# A minibinder against L-2,4-diaminobutyric acid acetyltransferase

## The starting design

The starting design was a 72-residue helical minibinder, set against L-2,4-diaminobutyric acid acetyltransferase from Alphaproteobacteria.

Target: MQIEISKKAAPGPAMSGGVRFRKPTSEDGASVWRLIGELDALDDNSMYCNLLQCTHFADTCIVAERDDEVVGWVSAYLPPAKQGTLFVWQVAVAPKMRGRGLAKKMLKALLDREVCEDVSHIESTITRDNDASWGLFRSIASEFDGDLTERPHFRRDDHFDGEHATEYLCRIGPIETGDMASAA

Starting binder: SPDELTEEELERLFDRAAERLGLSDEQRDEAMARAREMAREFGGKYSVPMFIYAMALLGYPPGSYSLEALLR

A model of the two together, with the target as the first chain:
């Protein structure tokens, strides 16, 4: 099911009870920080980090808003060292908004932006136990007909029986995003 | 605040990263330039997140190295 929320925000009154997707602004840093802090599955970032995301990196970040409340968040960036890759750092959904496909809708809306027109791959680092994130990225891979691969990304265990990555690099691609960006 | 950095402190972090990760002089200069771009929107003040993003833009995303070891 495709999100039908306009890439261009309506100038009139906000839809009551509806969810609106938009780019963050500097005014969103505190709200984003608070949303992340309420979620057990995500590492807390400093508010400086969220402010940086909402300003310098705003073009590749997305906010879901309902009734003037930030209820969803994606932070992402386009690494110059990996042309055509969108790196997704965080996906956060308020508990009251779960079960609605909001995370997938945010990612699809983000991929529709002109800044993402040349994106052919999506990457993220995901802990082994984060079933919700793995489910999300598998669903994205299936919908865009992209291959999903994974490899160990970071070693956190200093135990001498061996080293384990607690995070894995999830890479999806190739995908086609340009056709979606031109649909206006 | 604990996340604020002087320019000198940030340069030392990039020096330590270069030693541990084998960054070239060009990569180090690029990372510093990107951090300066970010700082413009913050009144010229630097922060740990700017280091993190500068490294990510070089191809060292969050979690690919020990930030804790660099901050020691």
């Amino acid at each position: 099911m495709q999100i039908e929320i306009s890439k261009k925000a309506a100038p009139g009154p906000a839809m009551s009870g509806g969810v609106r997707f938009r780019k963050p602004t500097s005014e969103d840093g505190a709200s984003v920080w608070r949303l992340i802090g309420e979620l057990d599955a995500l590492d807390d970032n400093s508010m400086y980090c969220n402010l940086l995301q909402c300003t310098h990196f705003a073009d590749t970040c997305i906010v879901a808003e309902r009734d003037d409340e930030v209820v969803g968040w994606v932070s992402a960036y386009l690494p110059p060292a990996k042309q055509g890759t969108l790196f997704v750092w965080q996906v956060a959904v308020a508990p009251k908004m779960r079960g609605r496909g909001l995370a997938k809708k945010m990612l699809k809306a983000l991929l529709d932006r002109e800044v993402c027109e040349d994106v052919s791959h999506i990457e993220s680092t995901i802990t082994r136990d984060n079933d919700a994130s793995w489910g999300l990225f598998r669903s994205i891979a299936s919908e865009f007909d992209g291959d999903l691969t994974e490899r160990p990304h970071f070693r956190r265990d200093d135990h001498f029986d061996g080293e384990h990555a607690t995070e894995y690099l999830c890479r999806i691609g190739p995908i086609e995003t340009g056709d979606m960006a031109s649909a206006a | 605040s604990p996340d604020e950095l002087t320019e000198e402190e940030l340069e030392r972090l990039f020096d330590r990263a270069a030693e541990r990760l084998g960054l070239s002089d060009e990569q180090r200069d690029e990372a510093m330039a990107r951090a300066r771009e970010m700082a413009r929107e913050f009144g010229g003040k630097y922060s740990v997140p700017m280091f993190i993003y500068a490294m990510a833009l070089l191809g060292y995303p969050p979690g690919s190295y020990s930030l804790e070891a660099l901050l020691r």

The binder's second and third helices lay across a largely hydrophobic surface, where its Tyr53 touched the target's Leu52, Gln53, Phe57, Tyr77 and Trp89. Its N-terminal loop reached the target's Tyr48, while its Pro61 and Pro62 rested on the target's Phe87 and Trp89.

All structures and binding effects described here were computed, and none was measured in a laboratory. Each mutant was built from the current lead, initially the starting design, and compared with it.

## The rim at the target's His56

Ser1Met was paired with Glu41Gln. The binder's Ser1 had grazed the target's Tyr48, and Glu41 had hydrogen-bonded to the target's Thr55 and His56 backbone. Once these substitutions were made, the predicted interaction was badly undermined. Met1 packed on Tyr48, but the binder's Asp3 lost its contact there, and Gln41 kept only the His56 contacts. Either loss may have mattered.

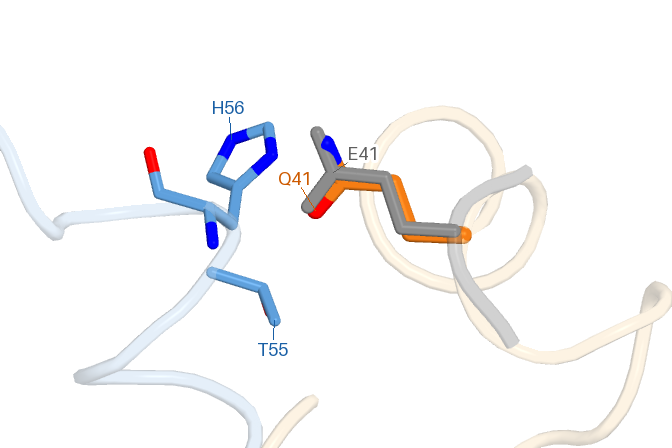
Glu41Gln beside the target's Thr55 and His56, with the old side chain gray, the new one orange and target residues blue. Only one of the repeated predictions is pictured each time, with dashes for its possible hydrogen bonds; the text counts only contacts that most of the models share.

Glu41Asp shortened the same rim residue, and Ala69Glu changed a helix 4 position with no steady target contact. Where both were made, predicted affinity climbed, and this mutant became the current lead. Asp41 only brushed the target's Thr55 and His56, Glu69 made no steady contact, and the binder's Ser64 now met the target's His153. The Glu41 hydrogen bonds thus seemed dispensable, though the contacts did not clearly explain the gain.

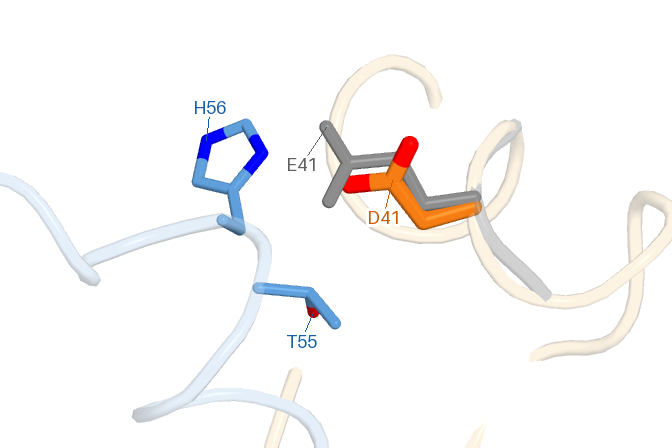
Glu41Asp near the target's Thr55 and His56.

## The hydrophobic face and its edges

Asp3Glu came with Leu57Tyr. Asp3 had hydrogen-bonded to the target's Ser46 and packed on its Tyr48, while Leu57 lay against the target's Phe57 and Pro80. Predicted binding by this mutant trailed far behind that of the current lead. No reliable pose emerged. The longer acid may have overshot Ser46, or the ring may have crowded a site suited to leucine.

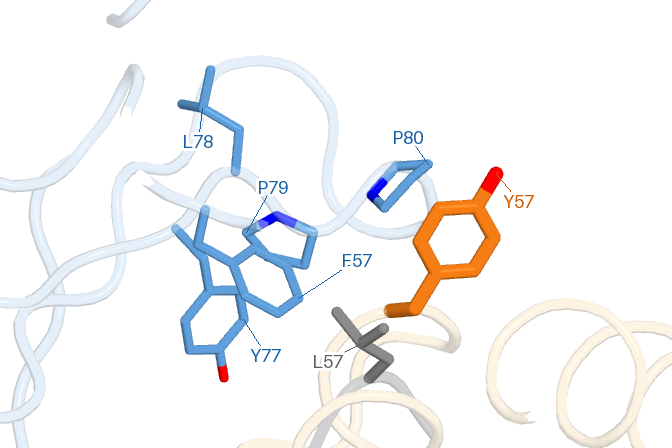
Leu57Tyr among the target's Phe57, Tyr77, Leu78, Pro79 and Pro80.

Phe42Glu and Pro62Val replaced residues resting on the target's Leu51 and Leu52, and on its Trp89, respectively. Together they strongly disfavored binding in the prediction, which could not place the binder with confidence. Burying a carboxylate against leucines was probably costly, and losing proline may have loosened the loop.

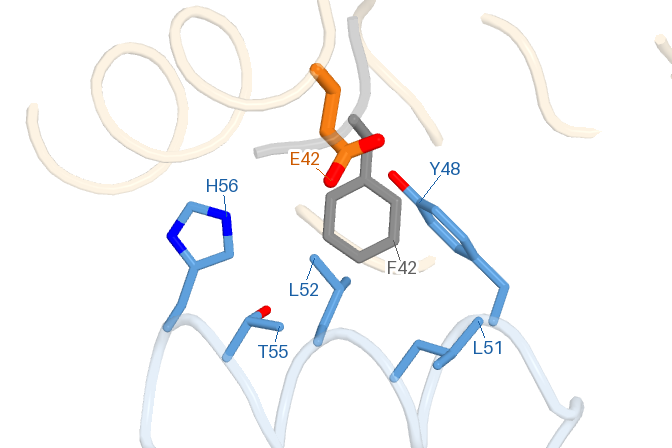
Phe42Glu with the target's Tyr48, Leu51, Leu52, Thr55 and His56.

Tyr53Phe and Leu57Phe altered helix 3, where Tyr53 had hydrogen-bonded to the target's Gln53 and Leu57 had touched its Phe57 and Pro80. The binder with both was expected to bind far less avidly than the current lead, and its pose was uncertain. Loss of the hydroxyl, extra bulk at position 57, or both could have been responsible.

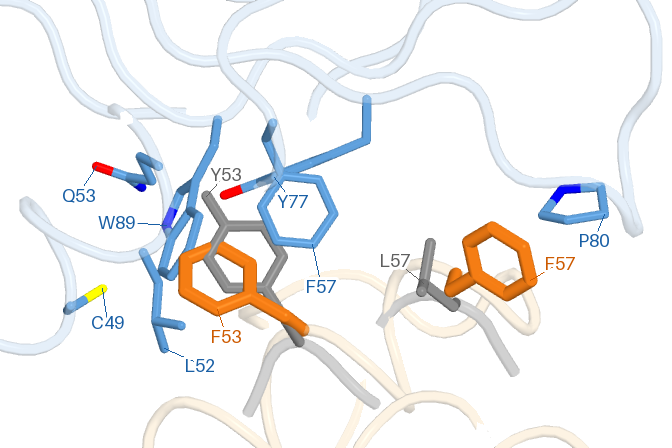
Tyr53Phe and Leu57Phe facing the target's Leu52, Gln53, Phe57, Tyr77, Pro80 and Trp89.

Asp41Glu restored the original residue where Asp41 had skimmed the target's Thr55 and His56, and Ser64Ala changed the residue touching its His153. Once they were made, the modelled interaction was greatly weakened. Glu41 regained its bond to the His56 backbone, but Ala64 made no steady contact and the binder's Tyr53 left the target's Tyr77. The recovered hydrogen bond apparently could not offset the losses elsewhere.

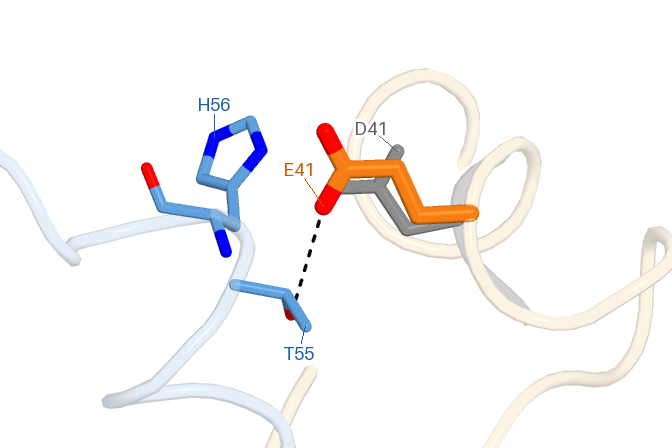
Asp41Glu beside the target's Thr55 and His56.

Glu4Lys reversed the charge of a residue hydrogen-bonded to the target's Tyr48, and Tyr53Glu replaced the ring lying against its Leu52, Phe57, Tyr77 and Trp89. With these substitutions, predicted affinity fell steeply, and no dependable complex was found. A charge amid those hydrophobic side chains was a likely cause, although Lys4 may have contributed.

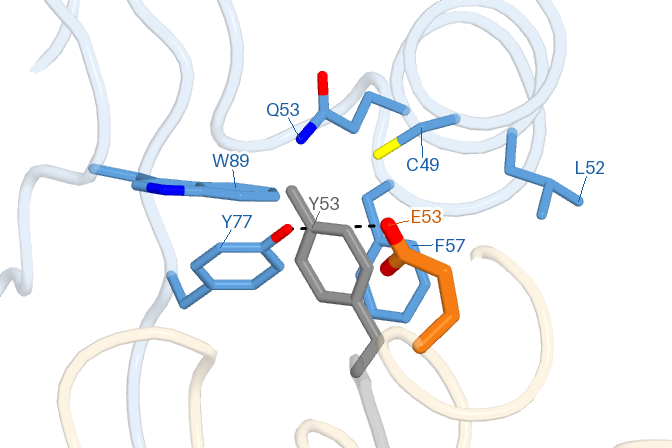
Tyr53Glu among the target's Cys49, Leu52, Gln53, Phe57, Tyr77 and Trp89.

## Contacts around the target's Pro80 and His56

Arg34His and Glu37Asp changed helix 2 residues that had only grazed the target's Pro80 and His56, respectively. Predicted binding by this mutant surpassed that of the current lead, which it replaced. His34 remained marginal, while Asp37 packed on His56. The shorter acid may have settled better against the imidazole, but its share of the gain was not isolated.

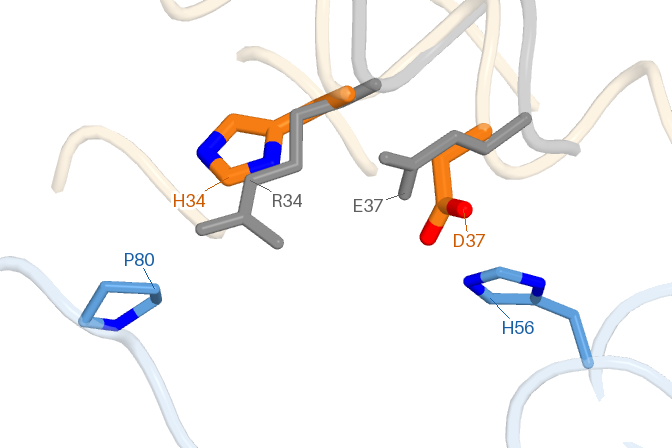
Glu37Asp and Arg34His near the target's His56 and Pro80.

Leu57Pro was combined with Glu69Tyr. Leu57 had packed on the target's Phe57 and Pro80, and Glu69 by then just reached its Asp157. The pair was predicted to disfavor binding heavily, and gave no trustworthy pose. Proline probably distorted helix 3 and, like the aromatics tried there, may have failed to reproduce leucine's fit.

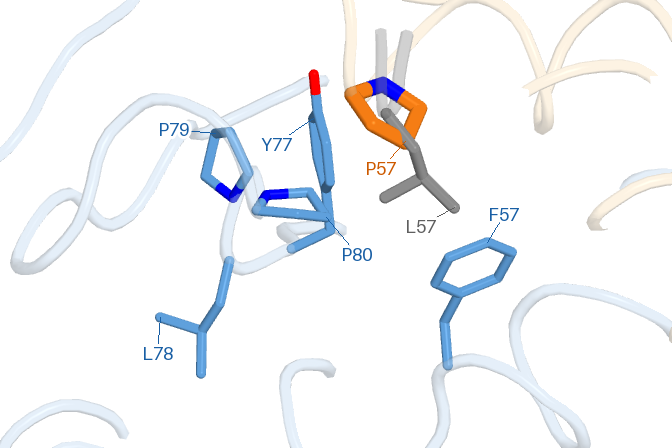
Leu57Pro with the target's Phe57, Tyr77, Leu78, Pro79 and Pro80.

Asp3Glu returned alongside Asp41Leu. Asp3 had held the target's Ser46 and Tyr48, while Asp41 lightly touched its His56. This binder was expected to bind much less avidly than the current lead, and could not be placed reliably. The recurrence of Glu3 suggested that length mattered there, though leucine may also have suited the polar rim poorly.

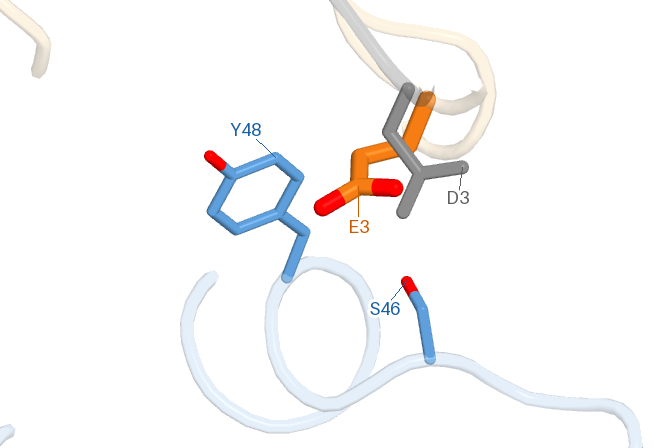
Asp3Glu near the target's Ser46 and Tyr48, with the mutant laid onto the earlier design's pose.

## The binder's loops and neighboring helices

Ser66Thr was paired with Leu71Arg. The backbone of Ser66 had hydrogen-bonded to the target's Asp157, and Leu71 had no steady contact. Once both were made, the predicted interaction was strengthened, and the mutant became the current lead. Thr66 packed on the target's Arg155 in place of that bond, while Arg71 made no lasting contact. The added methyl may have helped the packing, or arginine may have suited an exposed position.

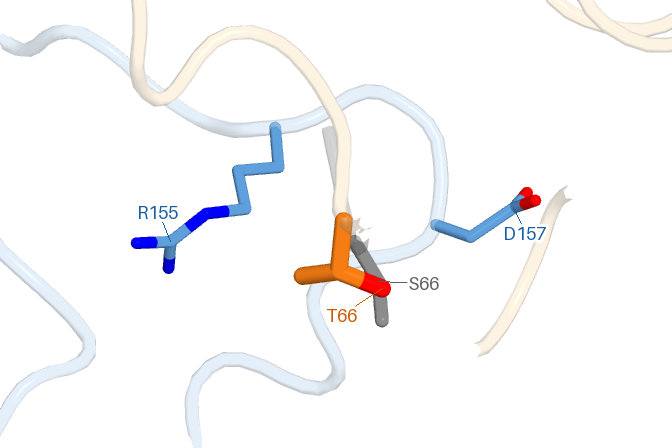
Ser66Thr beside the target's Arg155 and Asp157.

Asp3Met and Leu58Phe replaced the partner of the target's Ser46 and Tyr48, and a residue skimming its Ala81. Where these were made, computed affinity dropped sharply, leaving the pose unresolved. Methionine, like glutamate, may have been too long for position 3, and it lacked a carboxylate for Ser46. The effect of Phe58 could not be separated.

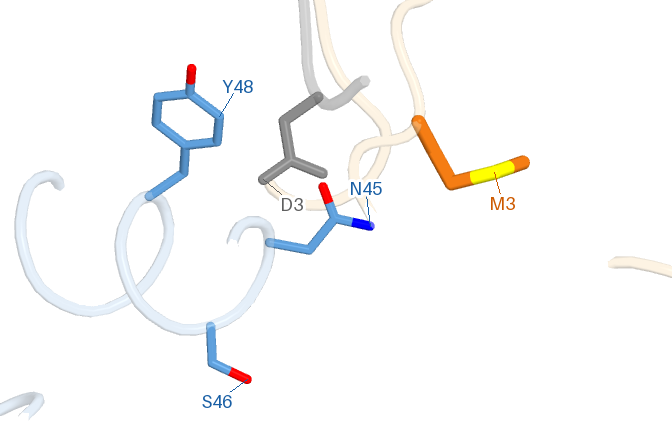
Asp3Met near the target's Asn45, Ser46 and Tyr48.

Pro61Tyr and Tyr65Asp changed a proline resting on the target's Phe87 and a tyrosine grazing its Arg155. Predicted binding fell far short of that of the current lead. Yet Tyr61 packed on the target's Tyr77, Pro79, Phe87 and Leu169 and hydrogen-bonded to its Glu123, while Asp65 formed a salt bridge with Arg155. These contacts did not explain the result; the loop may have depended on the original residues for its shape.

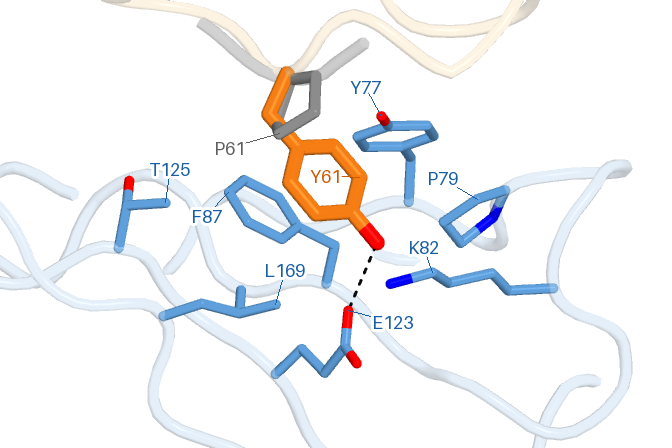
Pro61Tyr among the target's Tyr77, Pro79, Phe87, Glu123 and Leu169.

Lys45Glu and Thr66Val altered residues that had brushed the target's Tyr48 and packed on its Arg155, respectively. They strongly disfavored binding in the model, and no convincing pose remained. Valine resembles threonine in shape but lacks the hydroxyl that serine also carries, so that group may have mattered, as may the charge reversal.

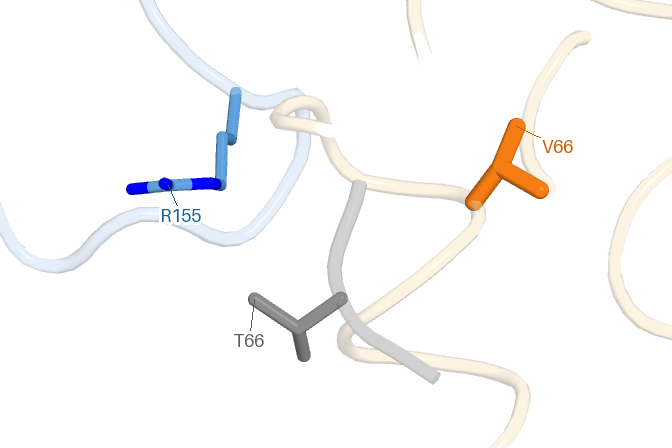
Thr66Val beside the target's Arg155, with the mutant laid onto the earlier design's pose.

Met38Thr came with Pro61Phe. Met38 had spanned the target's Leu52, His56 and Phe57, and Pro61 had rested on its Phe87. This binder was expected to bind far less avidly than the current lead, and its placement was uncertain. Threonine was probably too short to fill methionine's place, and an aromatic at position 61 may again have disturbed the loop.

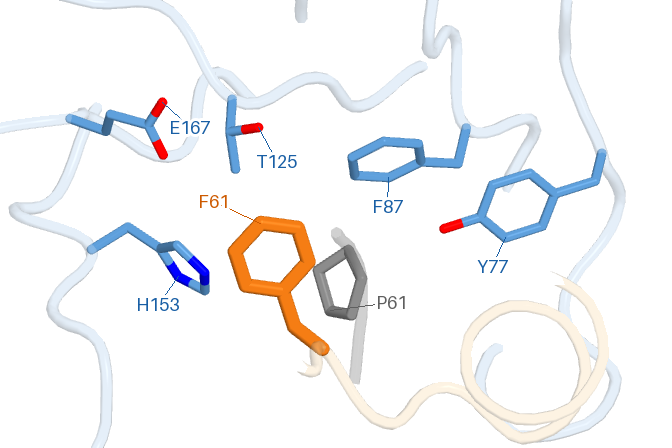
Pro61Phe near the target's Tyr77, Phe87, Thr125, His153 and Glu167, with the mutant laid onto the earlier design's pose.

## What the target wanted

The best design carried Arg34His, Glu37Asp, Glu41Asp, Ser66Thr, Ala69Glu and Leu71Arg. It was predicted to bind far better than the starting design, with a confidently modelled interface.

Final binder: SPDELTEEELERLFDRAAERLGLSDEQRDEAMAHARDMARDFGGKYSVPMFIYAMALLGYPPGSYTLEELRR

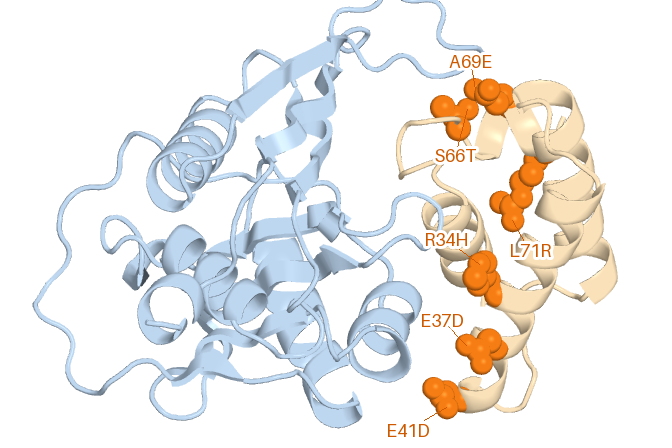
The final complex, with the target pale blue, the binder pale orange and side chains differing from the start as orange spheres.

The predictions favored keeping the binder's hydrophobic centre and adjusting its edges, although paired substitutions left individual contributions uncertain. That centre comprised a hydroxyl-bearing ring at Tyr53, a long flexible chain at Met38, an aromatic at Phe42 and an aliphatic chain at Leu57. Together they covered the target's Leu51, Leu52, Phe57, Tyr77 and Trp89, flanked by the binder's Pro61 and Pro62.

At the edges, the favored designs had short polar side chains: Asp3 by the target's Ser46, Asp37 and Asp41 near its His56, and Thr66 against its Arg155. The target's Asp157 formed a salt bridge with the binder's Arg20 but also lay close to the like-charged Glu69, a possible remaining weakness.

The predictions argued against charges in the hydrophobic centre, longer residues at binder position 3, aromatics or proline at 57, and replacing the loop prolines. Added contacts alone did not ensure better predicted binding.